# Side-chain changes in a nanobody against an Azospirillum STAS domain protein

The target was a STAS domain-containing protein from Azospirillum.

Target sequence: MEDLRESVVVDCSGPMTLAKVDEARDRIRDSMKSARRIDIDCAEAVETSICFIQLLLAARKSAAGRGVALHVRQPISAALRDALERGGFVGAAGSPREAEEFWIGEP

Starting nanobody, numbered sequentially along the chain: EVQLVESGGGTVQPGGSLRLSCEVSGTNIGKKYLGWDRQAPGKQRELVATIASNDITRYADSVKGRFAISRDKDKNTVYLEMNNLKPEDTAVYYCDVEGYDYRRGGPWQSWGQGTQVTVSS

Predicted structure:
Amino acid sequence: MEDLRESVVVDCSGPMTLAKVDEARDRIRDSMKSARRIDIDCAEAVETSICFIQLLLAARKSAAGRGVALHVRQPISAALRDALERGGFVGAAGSPREAEEFWIGEP
Amino acid sequence: EVQLVESGGGTVQPGGSLRLSCEVSGTNIGKKYLGWDRQAPGKQRELVATIASNDITRYADSVKGRFAISRDKDKNTVYLEMNNLKPEDTAVYYCDVEGYDYRRGGPWQSWGQGTQVTVSS
């Protein structure tokens, strides 16, 4: 049944290998069919690559286009935080507030 | 404190129409996700319609094509237009607002006391 449901949690634990990123992508895509909200749980994500970050950015855009709320659950792992900072997604001077809210929460 | 007040319910014959209203106070609905749920006696509450912050709407299969959700950001009010009503639509209807607080526990949701819709001959 593809009726509306309140929420789905997508667990992104452990090494985010290409296979795990593909699995997360498929889980997120399938959840958008019925979920009002998708929560991405990155508290235990390690070995996070640019591929994983790009997945979540693409998912955010896709969810917006479908009327699905997509959020990164806080806290994120230290590994993900470090990758985001190295890539300039958070902590950069002039960073858009909405970008920082998405990754590390509301100011 | 977020408060929601539903109105517009009533009794209508099958095939009839009703328009529900929900006035929201304590939060600005412009950046929130809004919805209508319903609960019939002895049944679980079910989500029937949602409207995202960018006005994209979604509906449960049971009401698709018959119900329309909308909102007025200036009046901080959300609406549910219900057409071609059926006895199965008899329920208490609740509007809800959903936000997300990344620092204080994640998702939050508030709903009102509800308004009764009865569809009977």
């Amino acid at each position: 049944m593809e009726d509306l449901r309140e929420s789905v949690v997508v667990d992104c634990s452990g090494p985010m290998t290409l296979a795990k990123v593909d699995e997360a992508r498929d889980r997120i895509r399938d959840s958008m069919k019925s979920a009002r909200r998708i929560d991405i749980d990155c508290a235990e994500a390690v070995e996070t690559s640019i591929c994983f970050i790009q997945l979540l950015l693409a998912a955010r855009k896709s969810a917006a286009g479908r009327g699905v709320a997509l959020h990164v659950r806080q806290p994120i792992s230290a590994a993900l935080r470090d990758a985001l900072e190295r890539g300039g997604f958070v902590g950069a001077a002039g960073s858009p507030r909405e970008a920082e809210e998405f990754w590390i929460g509301e100011p | 404190e977020v408060q929601l007040v539903e109105s517009g319910g009533g009794t209508v014959q099958p095939g009839g129409s009703l328009r529900l209203s929900c006035e929201v106070s304590g939060t600005n609905i412009g950046k929130k996700y809004l919805g209508w749920d319903r609960q019939a006696p002895g049944k679980q509450r079910e989500l029937v319609a949602t409207i995202a912050s960018n006005d994209i709407t979604r509906y449960a299969d049971s009401v698709k094509g018959r119900f329309a959700i909308s909102r007025d950001k200036d009046k901080n009010t959300v609406y549910l237009e219900m057409n071609n009503l059926k006895p199965e639509d008899t329920a208490v209807y609740y509007c809800d607002v959903e936000g997300y607080d990344y620092r204080r526990g994640g998702p939050w949701q508030s709903w009102g006391q509800g308004t009764q819709v009865t569809v009977s001959s």

All structures and binding effects described here were computed, and none was measured experimentally.

## Y102F and R103G

The Y102F/R103G variant was predicted to perform far worse than the starting nanobody, which remained the working design. In the binder's CDR3, Tyr102 had rested against target Gln74 and Gly105, and Arg103 against target Glu106. With the tyrosine hydroxyl and the arginine side chain both removed, no reliable binding pose emerged.

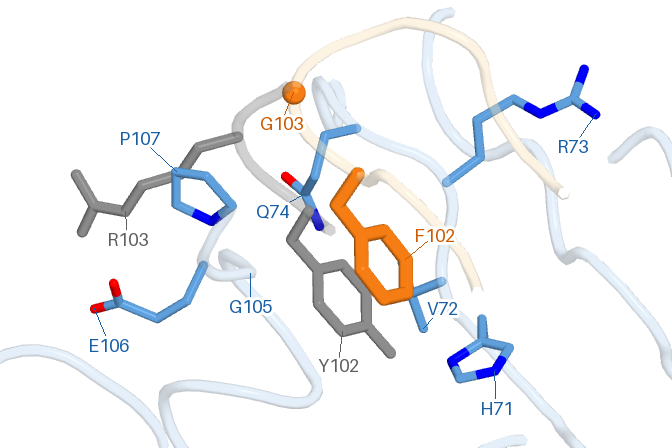
Y102F and R103G near target Gln74, Gly105 and Glu106, with old side chains in gray, new ones in orange and target residues in blue. In every panel, a dashed line is a polar contact in that particular model; the text follows the consensus of the predictions, so the two can differ.

## G35F and R58N

With G35F and R58N, predicted affinity fell sharply, and both changes were discarded. The binder's Arg58, in CDR2, had lain against target Leu4 and hydrogen-bonded to the backbone of target Met32, Lys33 and Ala35, at the end of a helix. Asparagine was probably too short to do this, while phenylalanine may have crowded CDR1 position 35, where glycine had grazed target Arg36. The variant could not be placed with confidence.

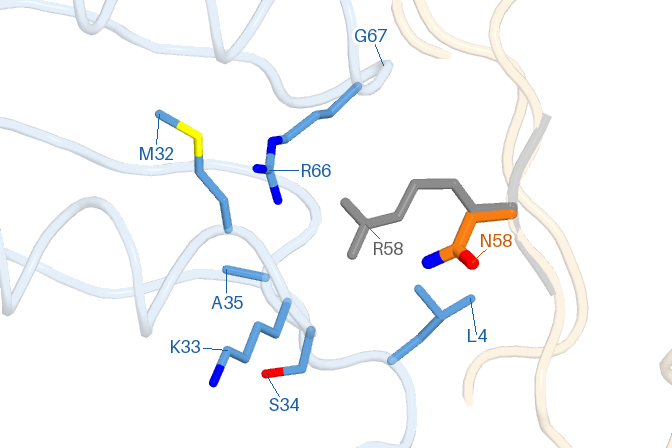
R58N, overlaid on the earlier design's pose, near target Leu4, Met32, Lys33 and Ala35.

## G30S and T50I

According to the prediction, the G30S/T50I variant bound better, and it became the working design. Binder position 30, in CDR1, made no lasting contact with either side chain. In CDR2, Ile50 lay against target Arg36, as Thr50 had. Isoleucine may have better suited the hydrocarbon portion of that arginine, although the changes were not tested separately.

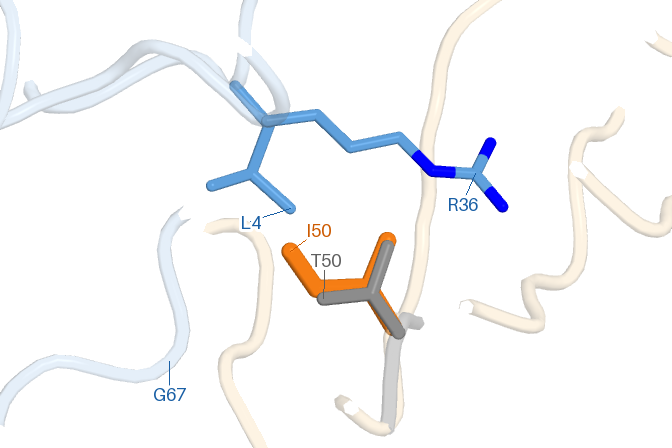
T50I beside target Leu4, Arg36 and Gly67.

## Y33W and Y102H

Y33W and Y102H together hurt predicted binding and were not retained. In the binder's CDR1, Tyr33 had contacted target Val68 and Ala69 and made a backbone hydrogen bond to target Arg36. Trp33 kept only the Ala69 contact, suggesting that the larger ring fitted poorly. Binder His102 met target Glu101 and Gly105, just as Tyr102 did in the working design.

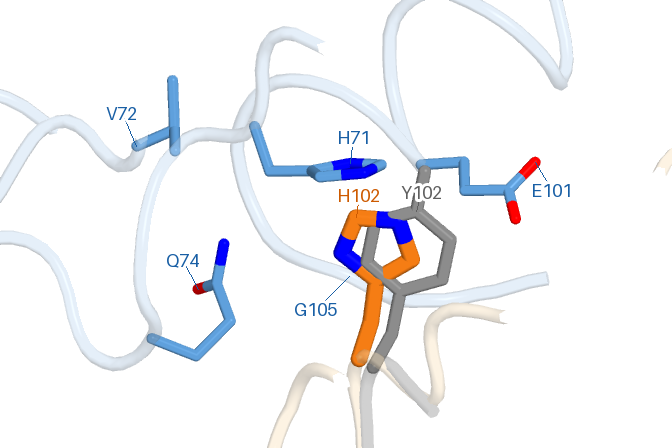
Y102H near target Glu101 and Gly105.

## Y59L and Y100N

When the binder carried Y59L and Y100N, its expected affinity dropped steeply, so the working design stood. The binder's Tyr59, in CDR2, had only brushed target Leu4, whereas Tyr100, in CDR3, had rested against His71 on a target strand. Losing that ring-to-ring contact was a plausible cause, but no dependable pose was available to confirm it.

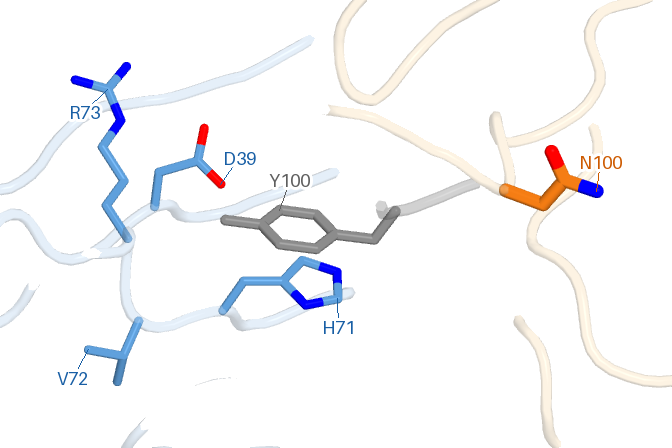
Y100N, overlaid on the earlier design's pose, near target His71 and Val72.

## S53P and Q109K

The S53P/Q109K variant outperformed the working design in the prediction and replaced it. In the binder's CDR3, a hydrogen bond from Gln109 to target Glu6 became a salt bridge from Lys109, which may have outweighed repulsion from nearby target Arg36. CDR2 position 53 had no steady contact before or after, though proline could have stiffened the loop. Target Leu4 now met binder Ile50 instead of Arg58, and binder Ile56 left target Gly65.

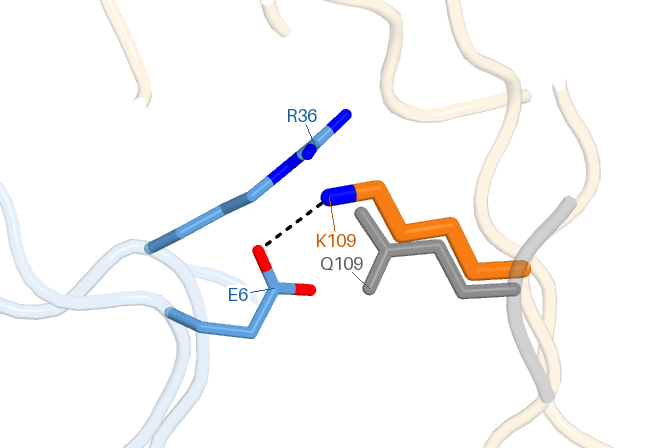
Q109K with target Glu6 and Arg36.

## E98I and G106E

Predicted affinity improved with E98I and G106E, and both CDR3 changes were carried forward. The binder's Glu98 had formed salt bridges with target Arg36 and Arg37 but also sat near the like-charged target Glu6. Ile98 simply lay against Arg36, so nonpolar contact and relief of repulsion may have compensated for the lost bridges. Binder position 106 stayed out of steady contact.

Elsewhere, binder Leu34 gained a backbone hydrogen bond to target Arg36, and binder Asn54 bonded to the backbone of target Gly65. Binder Asp37 came near target Glu6, binder Ile56 left target Gly67, and binder Tyr102 lost a hydrogen bond to target His71.

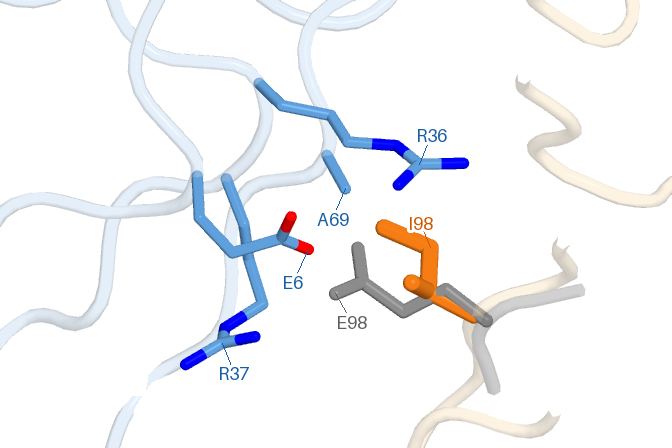
E98I among target Glu6, Arg36 and Arg37.

## G35Y and Y102H

The G35Y/Y102H variant was predicted to bind far more weakly than the working design and was dropped. It yielded no credible pose. The binder's Tyr102 had covered target Glu101, Gly105 and Glu106, but histidine there had earlier been compatible with a bound pose. Suspicion therefore fell on binder position 35, where a second aromatic residue may have found too little room beside target Arg36.

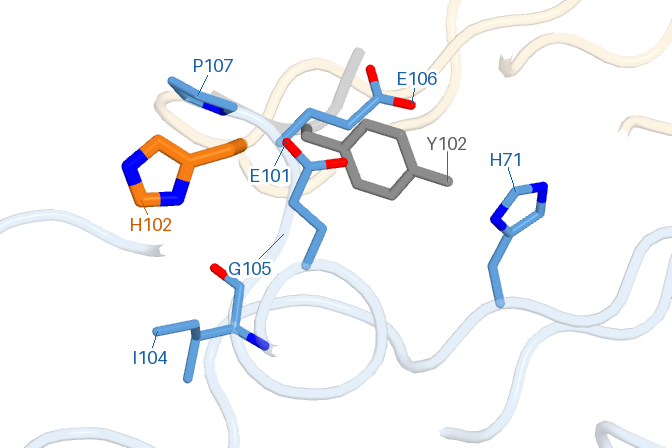
Y102H near target Glu101, Gly105 and Glu106.

## Y33L and R103P

Y33L combined with R103P greatly weakened modelled binding, and neither was kept. Binder Leu33, like tryptophan before it, touched target Ala69 but lost Val68. Binder Pro103 lay against target Gly105 and Glu106, where Arg103 had only skimmed Glu106. However, binder Asn54, Arg58 and Tyr100 lost hydrogen bonds to the backbone of target Gly65, Met32 and Val72, respectively, suggesting a broadly loosened fit.

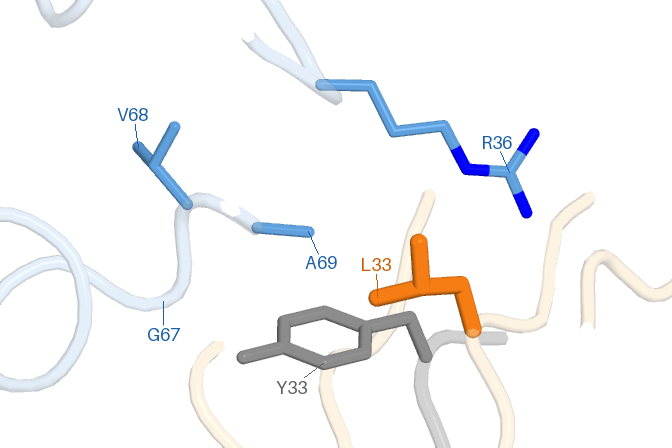
Y33L beside target Val68 and Ala69.

## Y100L and P107I

With Y100L and P107I in the binder, expected affinity declined, leaving the working design in place. Binder Tyr100 had both rested on target His71 and hydrogen-bonded to the backbone of target Val72. Leu100, lacking the ring and hydroxyl, made only a glancing contact with His71. In CDR3, Ile107 kept proline's contact with target Arg37 and also reached His71, apparently without making up the loss.

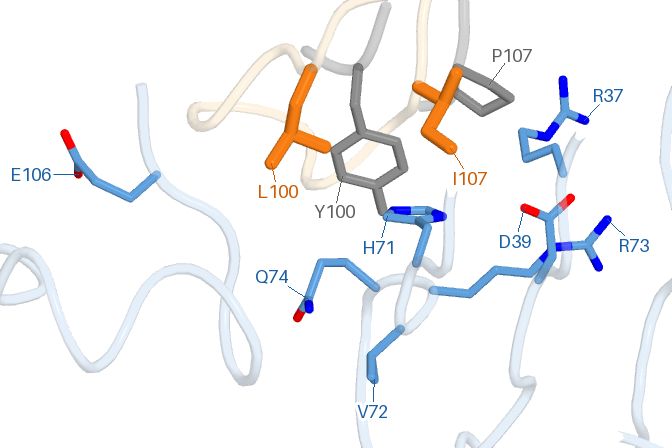
P107I and Y100L near target Arg37, His71 and Val72.

## L34A and Y59I

The L34A/Y59I variant performed worse in the prediction and was set aside. Contacts at the changed positions did not explain this: binder Ala34, in CDR1, kept the backbone hydrogen bond to target Arg36, and Ile59 still grazed target Leu4. The effect may have been indirect, since binder Asn54 lost its bond to target Gly65 and binder Asp61 lost its hold on target Asp3. New contacts formed from binder Tyr33 to the backbone of target Val68 and from binder Ile56 to target Gly67.

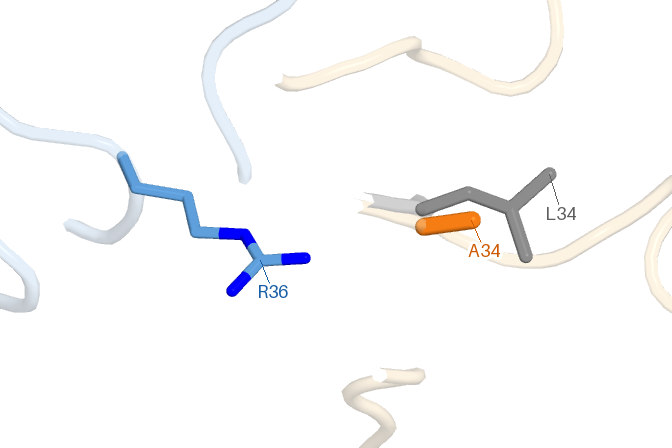
L34A beside target Arg36.

## I50L and R58T

Computed affinity worsened greatly with I50L and R58T, and the pair was rejected. No trustworthy pose was found. Binder Ile50 had spanned target Leu4 and Arg36, a fit that leucine's different branching might have disturbed. Threonine, like asparagine, was probably too short to replace the hydrogen bonds from binder Arg58 to the backbone of target Met32 and Ala35.

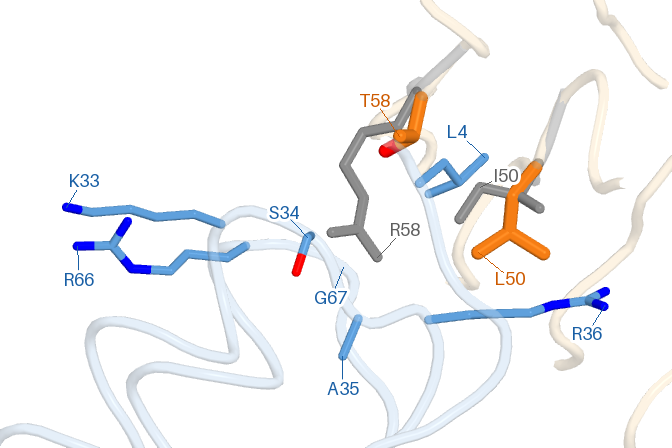
R58T and I50L, overlaid on the earlier design's pose, near target Leu4, Ala35 and Arg36.

## N54Q and P107Y

According to the prediction, the N54Q/P107Y variant bound less well, so the working design was retained. In the binder's CDR2, Asn54 had hydrogen-bonded to the backbone of Ala64 and Gly65 in a target helix. Gln54 made no steady contact, perhaps because its extra carbon misplaced the amide. Binder Tyr107 preserved the contact with target Arg37, while binder Ile50 left target Leu4 and binder Ile56 regained target Gly67.

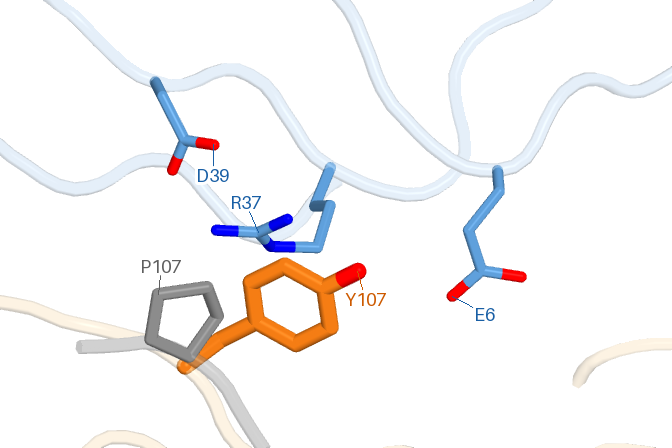
P107Y near target Glu6, Arg37 and Asp39.

## Y100P and K109L

Y100P with K109L severely impaired predicted binding, and neither change was adopted. Binder Pro100 lost the contacts with target His71 and Val72, and Leu109 gave up the salt bridge to target Glu6, merely brushing target Arg36. The pose shifted, and binder Leu34, Ile50 and Asn54 lost their links to target Arg36, Leu4 and Gly65, respectively. A new salt bridge from binder Asp37 to target Arg36, and new contacts from binder Tyr33 to target Gly67 and Val68, evidently did not compensate.

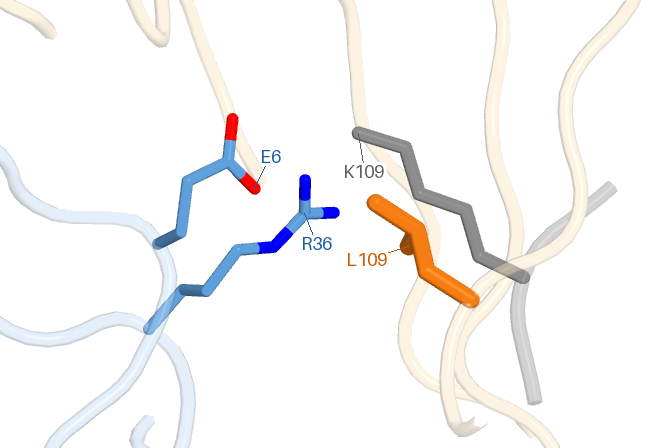
K109L with target Glu6 and Arg36.

## Y100G and Y102D

When the binder carried Y100G and Y102D, its expected affinity fell steeply, and the variant was discarded. No convincing pose remained once both CDR3 rings were removed. Glycine offered no side chain to target His71, and aspartate was probably repelled by target Glu101 and Glu106.

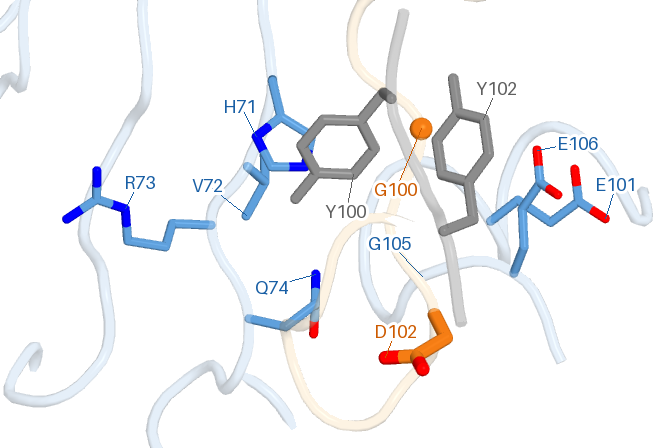
Y102D and Y100G near target His71, Val72, Glu101 and Glu106.

## R58W and Y102F

The R58W/Y102F variant was predicted to perform far worse than the working design and was not taken forward. Its placement on the target was uncertain. Although large, tryptophan probably could not reproduce the hydrogen bonds of the binder's Arg58 to target Met32 and Ala35. The loss of the hydroxyl at binder position 102 may also have contributed.

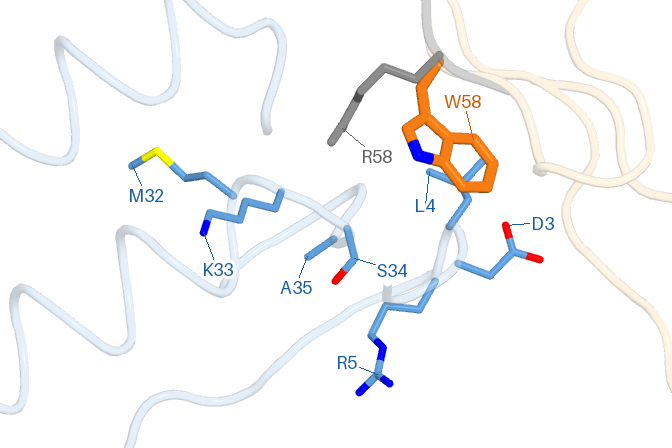
R58W, overlaid on the earlier design's pose, near target Leu4, Met32 and Ala35.

## The resulting design

The best design carried G30S, T50I, S53P, E98I, G106E and Q109K. It was predicted to bind far better than the starting nanobody, with a confidently modelled interface.

Final sequence: EVQLVESGGGTVQPGGSLRLSCEVSGTNISKKYLGWDRQAPGKQRELVAIIAPNDITRYADSVKGRFAISRDKDKNTVYLEMNNLKPEDTAVYYCDVIGYDYRRGEPWKSWGQGTQVTVSS

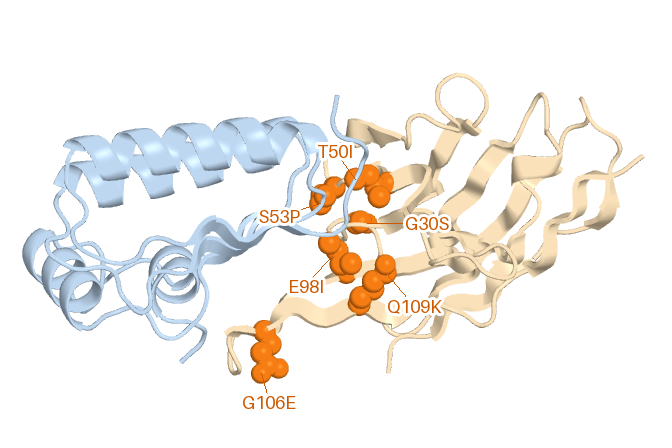
The final complex, with the target in pale blue, the binder in pale orange and side chains that differ from the start as orange spheres.

## What the predictions favored

Because every variant contained two changes, these preferences were inferred rather than isolated. Around target Arg36, the predictions favored nonpolar isoleucines at binder positions 50 and 98, alongside a retained salt bridge from binder Asp96. They favored a positive lysine at binder position 109, opposite target Glu6. The retained Ser30, Pro53 and Glu106 of the binder had no evident contact role.

Exposed target backbone was best served by well-placed hydrogen-bond donors: the binder's long Arg58 for target Met32 and Ala35, and its short Asn54 for target Ala64 and Gly65. Tyrosine was preferred at binder position 33 against target Val68 and Ala69, at 100 against target His71 and Val72, and at 102 against target Glu101, Gly105 and Glu106.

Every variant that replaced Arg58, Asn54 or one of these tyrosines was predicted to bind worse. The predictions also argued against bulky rings at binder position 35 and negative charge at 102, and gave no support to replacing the binder's Leu34, Tyr59, Arg103 or Pro107.